Minibinder substitutions against a bacterial cupin type-2 domain

A phenylalanine on one of the target's loops offers an aromatic ring for a binder to lie against, with proline-rich loops nearby. The target is a bacterial cupin type-2 domain-containing protein, and the binder has 69 residues.

Target sequence: MRHVVSMEELIWKPFSVENSNGYEFQFGVVASDFTNAYSVDYVRVAPGGYSPVHIDPDNHAFYFMSGAGTVTIAGKVHAVGPGSIVKIPFGALHSIENTGQEYLVFMTIYDPPRSRG

Starting binder: QDPTEMRTSPEAMEVLRKGGTSPKALREAQIIMRKQMIKALKEHGGDDPNNQIRIRRLEALLAELEAMQ

Backbone model:
């Protein structure tokens, strides 16, 4: 097991679902080779990019590392940027939009864990 | 088919289009989407223990939301 990995070593993979734009993931940053209790991905959203309005079957949290954008949770818009911590409850409607001119980059933590890729 | 994948719901989006972000419209949209996700998890989720947890949690949240009526 490698104990220390830099984000710059990982490869961004395009991710496309209906009503999204500019989403890319680094899947499995923390995954089942280490724990079955939670999983962690990195996400980046290109300028003007967005997620669909959707729900997820997990509690998940975002930690925003760079860029500027919004997270809409149950119809309420919240500005986010470096250092923002966002908690999305199980099954809550939400969406993310990059309102800035740089990539919006964040870590996402899932409970239960996701196995994508 | 991955039942946990981000997905839109045309039915739920129509509710939000008509009702905006009113509490009633948000409640109705969430009911629709939670029912759709439970169905997908039951049909396509297999025997993964995490999907059983997801189903149980969604069913409890759906029951709470419906009981508010």
């Amino acid at each position: 097991m490698r104990h220390v990995v830099s984000m710059e070593e990982l490869i961004w993979k395009p991710f496309s679902v209906e009503n999204s734009n500019g989403y890319e993931f680094q899947f499995g940053v923390v995954a089942s080779d280490f724990t079955n209790a939670y999983s962690v991905d990195y996400v980046r959203v290109a300028p003007g990019g967005y997620s669909p309005v959707h729900i997820d079957p997990d509690n998940h949290a975002f930690y925003f590392m760079s860029g500027a954008g919004t997270v809409t949770i149950a119809g309420k818009v919240h500005a986010v940027g470096p250092g923002s911590i966002v908690k999305i409850p199980f099954g809550a409607l939400h969406s993310i939009e990059n309102t800035g001119q740089e990539y919006l980059v964040f870590m996402t933590i899932y409970d239960p864990p996701r196995s994508r890729g | 088919q991955d039942p946990t994948e981000m997905r839109t719901s045309p039915e739920a989006m129509e509710v939000l289009r008509k009702g905006g972000t009113s509490p009633k419209a948000l409640r109705e949209a969430q009911i629709i989407m939670r029912k759709q996700m439970i169905k997908a998890l039951k049909e396509h989720g297999g025997d993964d223990p995490n999907n059983q947890i997801r189903i149980r949690r969604l069913e409890a949240l759906l029951a709470e939301l419906e009981a508010m009526q």

The binder's N-terminal loop meets the target around Phe15 and His54, helix 2 crosses target Ile55, and helix 3 lies along target Phe90 and Pro112. All structures and changes in binding come from a computational model that evaluates predicted interfaces, and none is measured. Each variant is compared with the baseline, the best design so far.

1. M13F in helix 1 and M37W in helix 2 lower computed binding. Binder Met13 rests on target Val53, and Met37 on target Ile55, Asp56 and Pro57. Rigid rings may fit poorly where flexible methionines sit, but the variant has no reliable pose to confirm this.

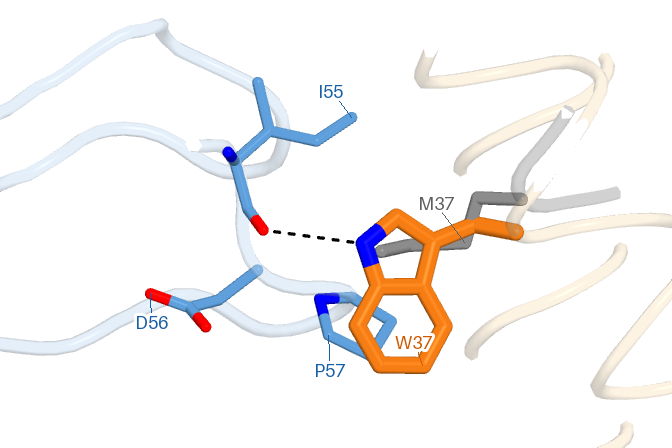
M37W beside target Ile55, Asp56 and Pro57, with the old side chain gray, the new one orange and target residues blue. Dashes in these pictures mark polar contacts in a single prediction; the text counts only contacts that most of the models share.

2. L58A in helix 3 leaves computed binding about level. Alanine still reaches target Phe90, so leucine's extra bulk seems dispensable.

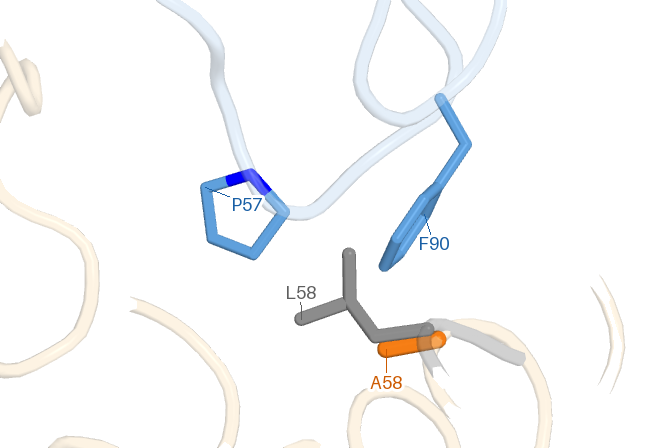
L58A with target Pro57 and Phe90.

3. With the loop substitutions T8N and T21N, the variant comes out ahead in the prediction. Binder Asn8 keeps threonine's contact with target Glu18, and its amide adds a hydrogen bond to target Asn19. Asn21 lets go of target Gly75, while binder Thr4 gains a backbone hydrogen bond with target Arg114. Better anchoring of the N-terminal loop may explain the gain, though neither substitution is tested alone. Both enter the baseline.

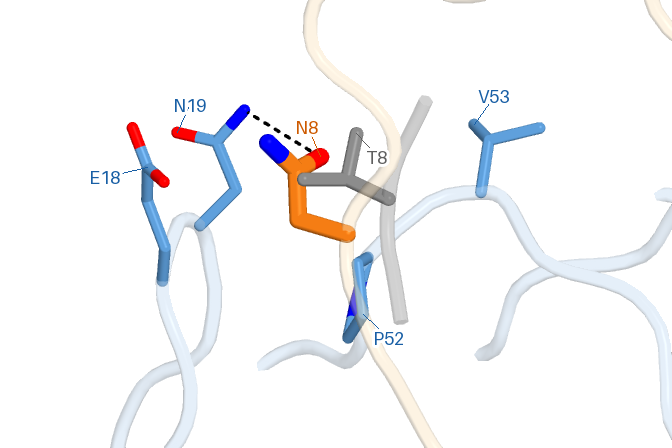
T8N with target Glu18, Asn19, Pro52 and Val53.

4. M13W in helix 1 with R54N in helix 3 is expected to be a far weaker binder. The baseline's Met13 touches target Val53, and its Arg54 hydrogen-bonds to the backbone of target Pro57, Pro112 and Pro113. Asparagine is probably too short to span those loops, but with two changes and no trustworthy pose, the cause stays open.

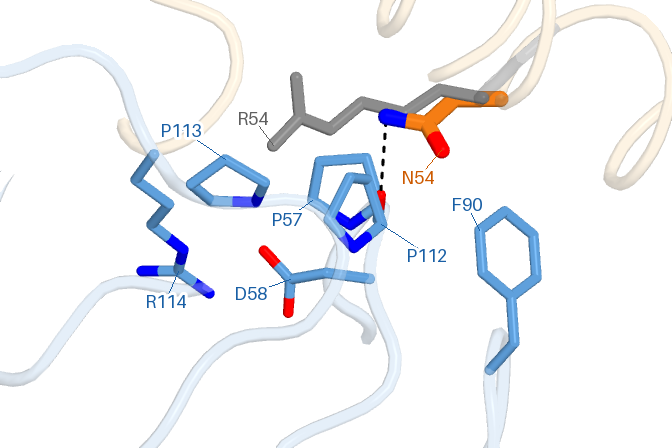
R54N with target Pro57, Asp58, Phe90, Pro112, Pro113 and Arg114.

5. Computed binding goes up with R7N in the N-terminal loop and R34N in helix 2. Binder position 7 only grazes the target in either form. Asn34 keeps arginine's hydrogen bond to the target Gly91 backbone and lies against that glycine instead of Ile55. Binder Gln30 moves its hydrogen bond from target Leu93 to Gly91 too, suggesting that compact amides suit this stretch of backbone. The pair is carried forward.

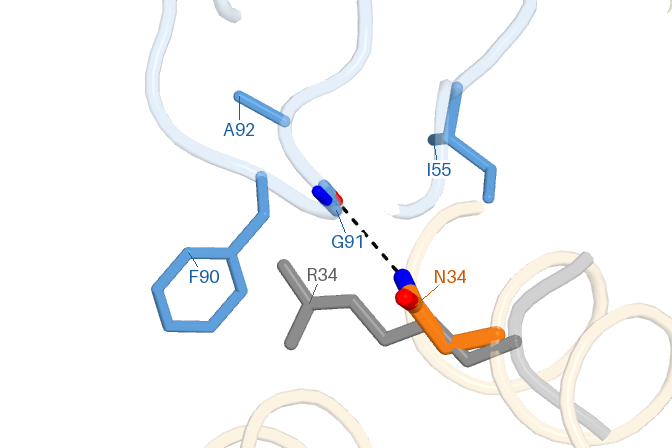
R34N with target Ile55, Phe90, Gly91 and Ala92.

6. N8A in the N-terminal loop and M33Y in helix 2 send computed binding sharply down. Ala8 loses the hydrogen bond that binder Asn8 now makes to target Glu18. Met33 nestles among target Val53, His54, Ile55 and Leu93, whereas Tyr33 meets only Ile55 and Gly91 in a different pose. The lost bond, the bulky ring or both could be responsible.

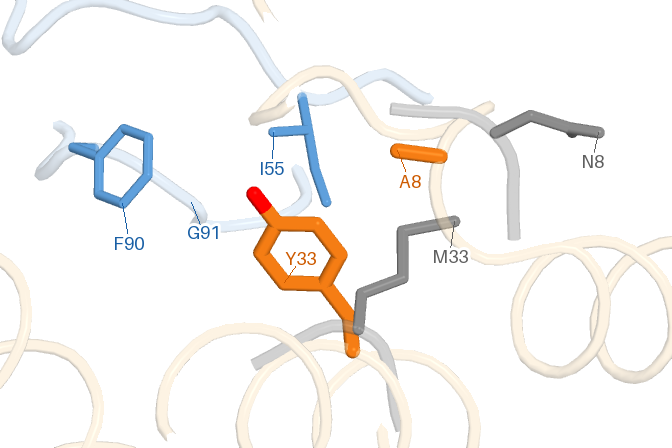
M33Y and N8A with target Ile55, Phe90 and Gly91, the old binder laid onto the new pose.

7. E5Q in the N-terminal loop makes little difference to the prediction. The binder's glutamate skims target Phe15 and Val17, and glutamine settles on Phe15. The charge appears unimportant here.

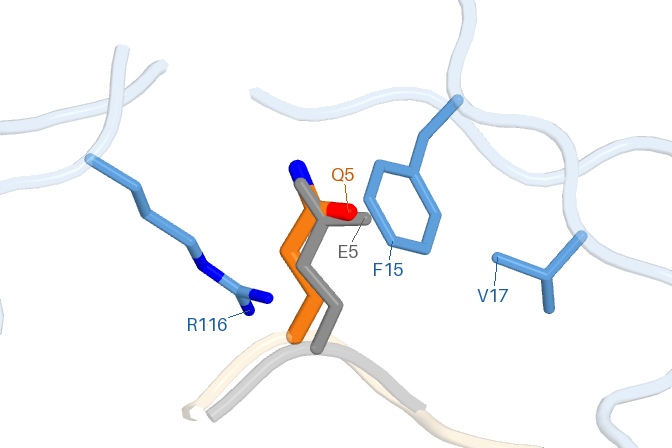
E5Q with target Phe15, Val17 and Arg116.

8. R57W in helix 3 comes out far behind in the prediction. Binder Arg57 lies on target Phe90 and engages Asp111 through a salt bridge and a backbone hydrogen bond. Tryptophan keeps none of this and meets target Pro89 in another pose, perhaps because its broad ring cannot fit the original one.

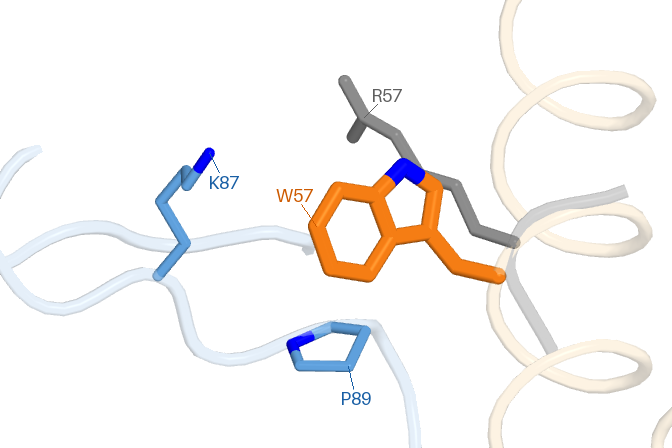
R57W with target Lys87 and Pro89, the old binder laid onto the new pose.

9. N7R restores the original loop residue and is expected to give a stronger binder. Arginine only brushes target Val17, Pro52, Val53 and His54, so its own contacts explain little. The effect may be indirect, since binder Met6, Asn8 and Asn34 pick up target Ser51, Pro52 and Ile55, respectively. This becomes the baseline, and it points to R34N as the useful half of variant 5.

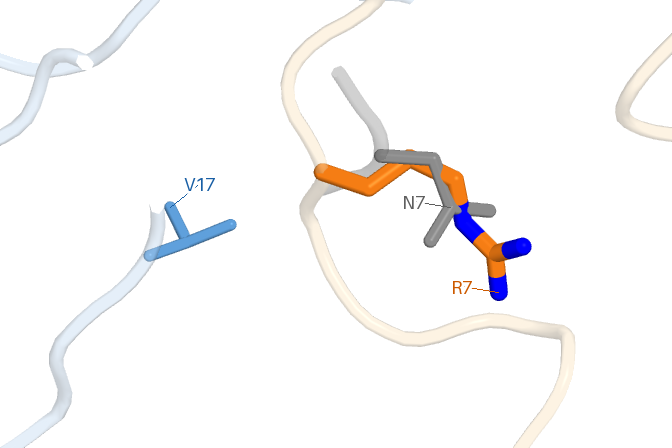
N7R with target Val17.

10. Combining R54K and R57F in helix 3 causes a large drop in computed binding. Binder Arg54 has a salt bridge with target Asp58 and hydrogen bonds to the Pro112 and Pro113 backbone. Lysine keeps the charge but makes none of these, touching only target Phe90. Phe57 leaves target Phe90 and Asp111 for Pro89 as the pose shifts. Either change could account for the drop.

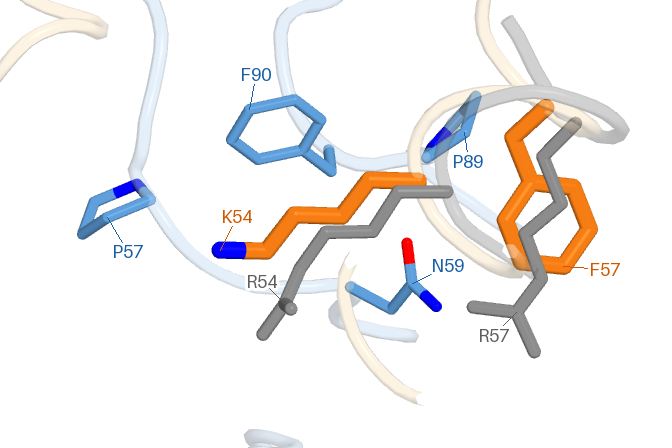
R54K and R57F with target Pro57, Asn59, Pro89 and Phe90, the old binder laid onto the new pose.

11. M6Q in the N-terminal loop plus R54L in helix 3 yields a much weaker predicted binder. Binder Met6 sits among target Phe15, Tyr23, Ser51, Pro52 and His54, while the more polar glutamine finds no stable contact. Leu54 still touches target Pro57, Asp58 and Pro112, but its hydrocarbon side chain cannot supply arginine's salt bridge or hydrogen bonds. The two losses cannot be separated.

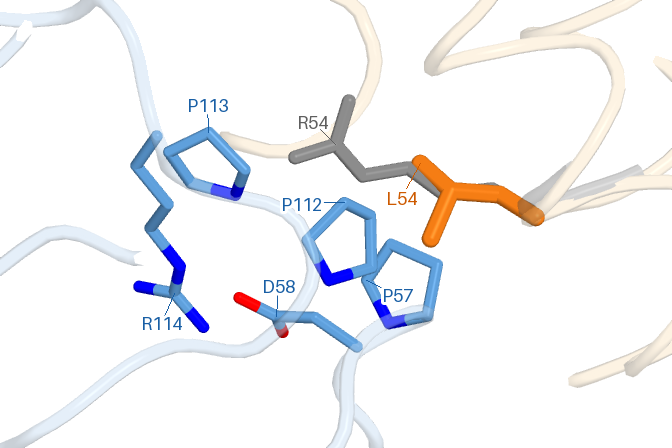
R54L with target Pro57, Asp58, Pro112, Pro113 and Arg114.

12. Computed binding holds roughly steady with T4A and M6P in the N-terminal loop. Binder Ala4 loses target Pro57 but keeps the bond to Arg114, which needs only its backbone. Pro6 retains just target His54 from methionine's contacts. New salt bridges from binder Glu5 to target Arg114 and Arg116 may compensate, so Met6 is replaceable in at least this setting.

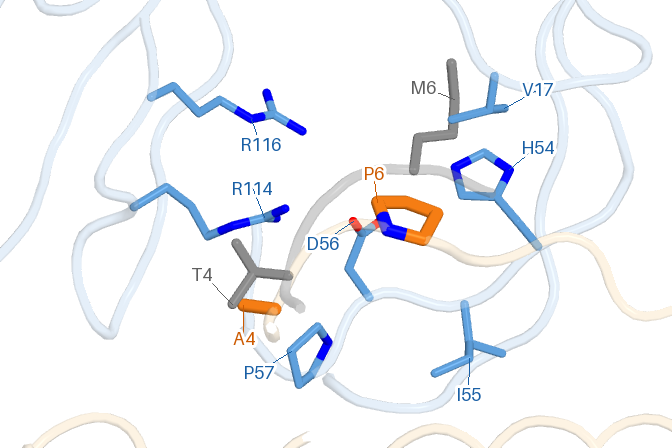
M6P and T4A with target Val17, His54, Ile55, Asp56, Pro57, Arg114 and Arg116.

13. N50E and L58I, both in helix 3, finish about even with the baseline in the prediction. Binder Glu50 rests on target Pro112 and Pro113 as asparagine does, and Ile58 preserves leucine's present contact with target Pro57. Similar packing fits the similar outcome.

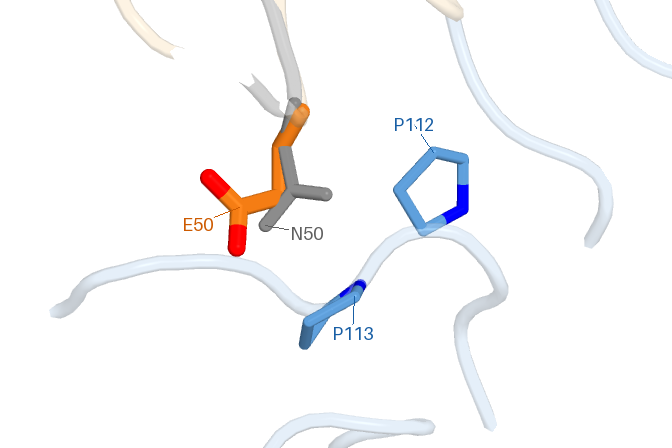
N50E with target Pro112 and Pro113.

14. For N8V in the N-terminal loop with R57I in helix 3, computed binding goes down. The binder takes a different pose, with Val8 on target Ile55 instead of Glu18 and Pro52, and Ile57 on target Pro89 instead of Phe90 and Asp111. Both positions lose polar side chains, and it is unclear which drives the move.

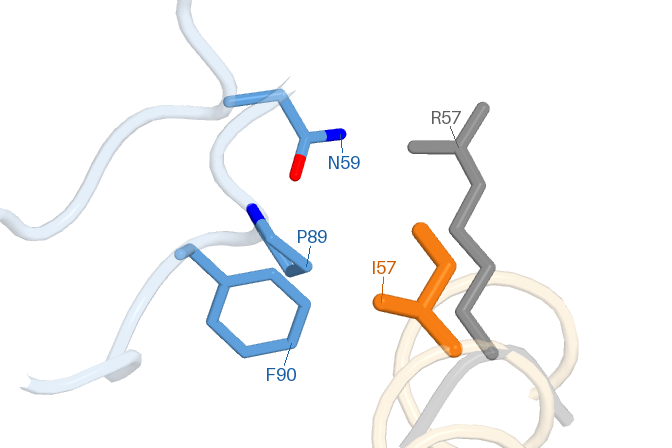
R57I with target Asn59, Pro89 and Phe90, the old binder laid onto the new pose.

15. T4Y in the N-terminal loop and L58S in helix 3 fall behind in the prediction. Binder Tyr4 keeps target Pro57 but loses Arg114, backbone bond included. Ser58 has only glancing contact with target Pro57 and Phe90. Alanine is tolerated at both positions in earlier variants, so tyrosine's bulk or serine's polarity is a likelier cause than the loss of the old side chains.

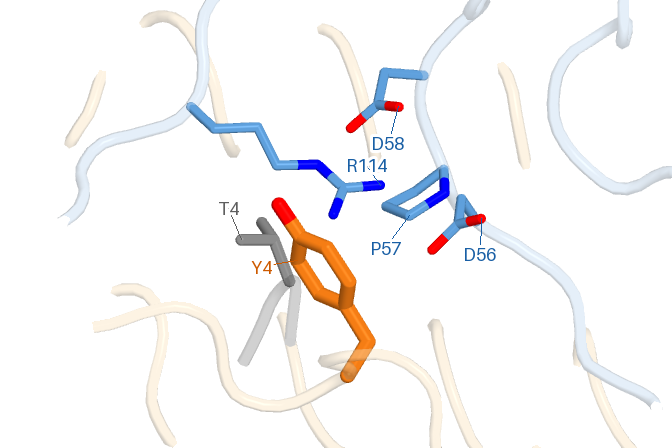
T4Y with target Asp56, Pro57, Asp58 and Arg114.

16. A far weaker binder is expected from N34K in helix 2 with L58E in helix 3. These replace the binder's amide at target Gly91 and its leucine on target Pro57. Charged groups may suit those close contacts poorly, but no dependable pose emerges, and the starting design does accommodate arginine at 34.

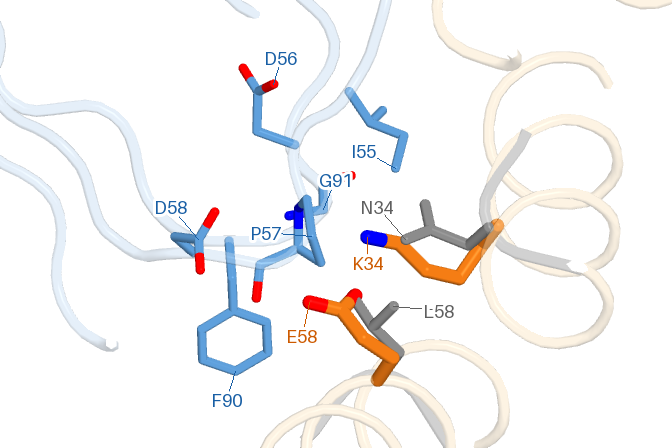
N34K and L58E with target Ile55, Asp56, Pro57, Asp58, Phe90 and Gly91, the variant laid onto the earlier design's pose.

17. N8K in the N-terminal loop and M33Q in helix 2 reduce computed binding. Binder Lys8 touches target Glu18 and Asn19 without forming a salt bridge, and leaves Pro52. Gln33 gains hydrogen bonds to the backbone of target Val53 and Ile55 but gives up packing on Val53 and Leu93. The new bonds apparently fail to repay the combined losses.

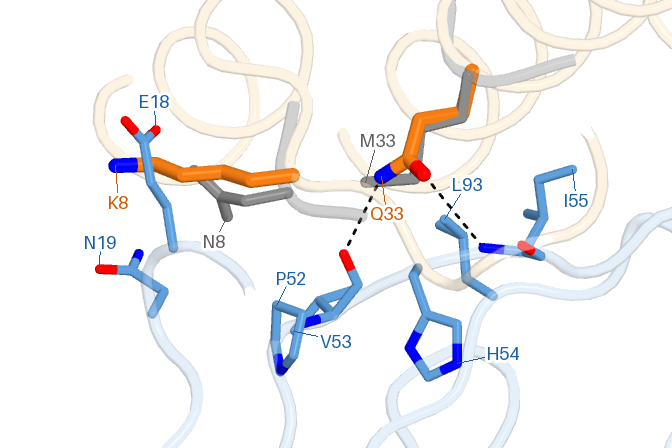
M33Q and N8K with target Glu18, Asn19, Pro52, Val53, His54, Ile55 and Leu93.

18. R57V in helix 3 leaves the prediction essentially unchanged. The binder's valine loses the hydrogen bond to target Asp111 but stays on Phe90, unlike the tryptophan, phenylalanine and isoleucine tried here. Holding that contact and the pose seems to matter more than the charge.

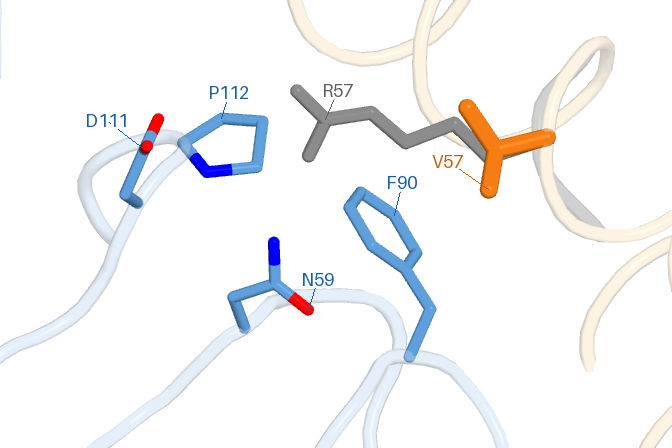
R57V with target Asn59, Phe90, Asp111 and Pro112.

Variant 9 is the best design overall. It differs from the start by T8N, T21N and R34N, and is expected to be a far stronger binder, with a confidently predicted interface.

Final binder: QDPTEMRNSPEAMEVLRKGGNSPKALREAQIIMNKQMIKALKEHGGDDPNNQIRIRRLEALLAELEAMQ

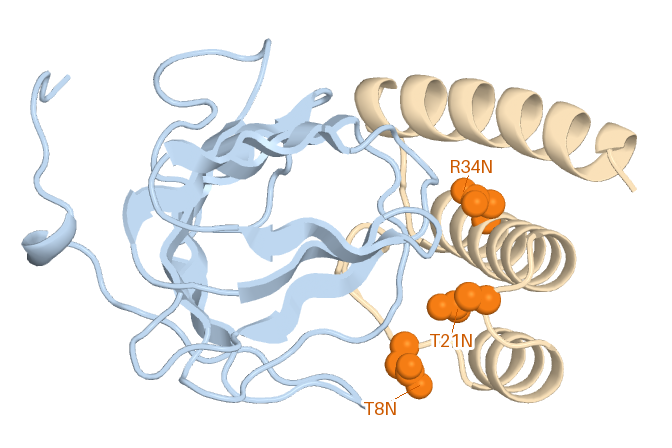
The final complex, with the target pale blue, the binder pale orange and side chains that differ from the start as orange spheres.

The predictions favor a binder that combines flexible nonpolar packing with hydrogen bonds to the target's loop backbone. In helix 2, that means methionines at 33 and 37 around target Ile55, with amides at 30 and 34 facing target Gly91. In helix 3, they favor Arg54 reaching target Asp58, Pro112 and Pro113, arginine or valine at 57 on target Phe90, and a nonpolar residue at 58. The N-terminal loop does best with a small residue at 4 beside target Arg114, arginine at 7 and asparagine at 8 near target Glu18. Methionine at 6 covers the patch around target Phe15, though proline can be accommodated, and binder positions 5 and 50 accept similar polar residues.

The clearest thing to avoid is tryptophan at binder position 57. The predictions also disfavor aromatic rings at 4, 13, 33 and 37, polar residues at 58, and replacing Arg54, Asn8 or Met33, although these warnings all rest on paired substitutions.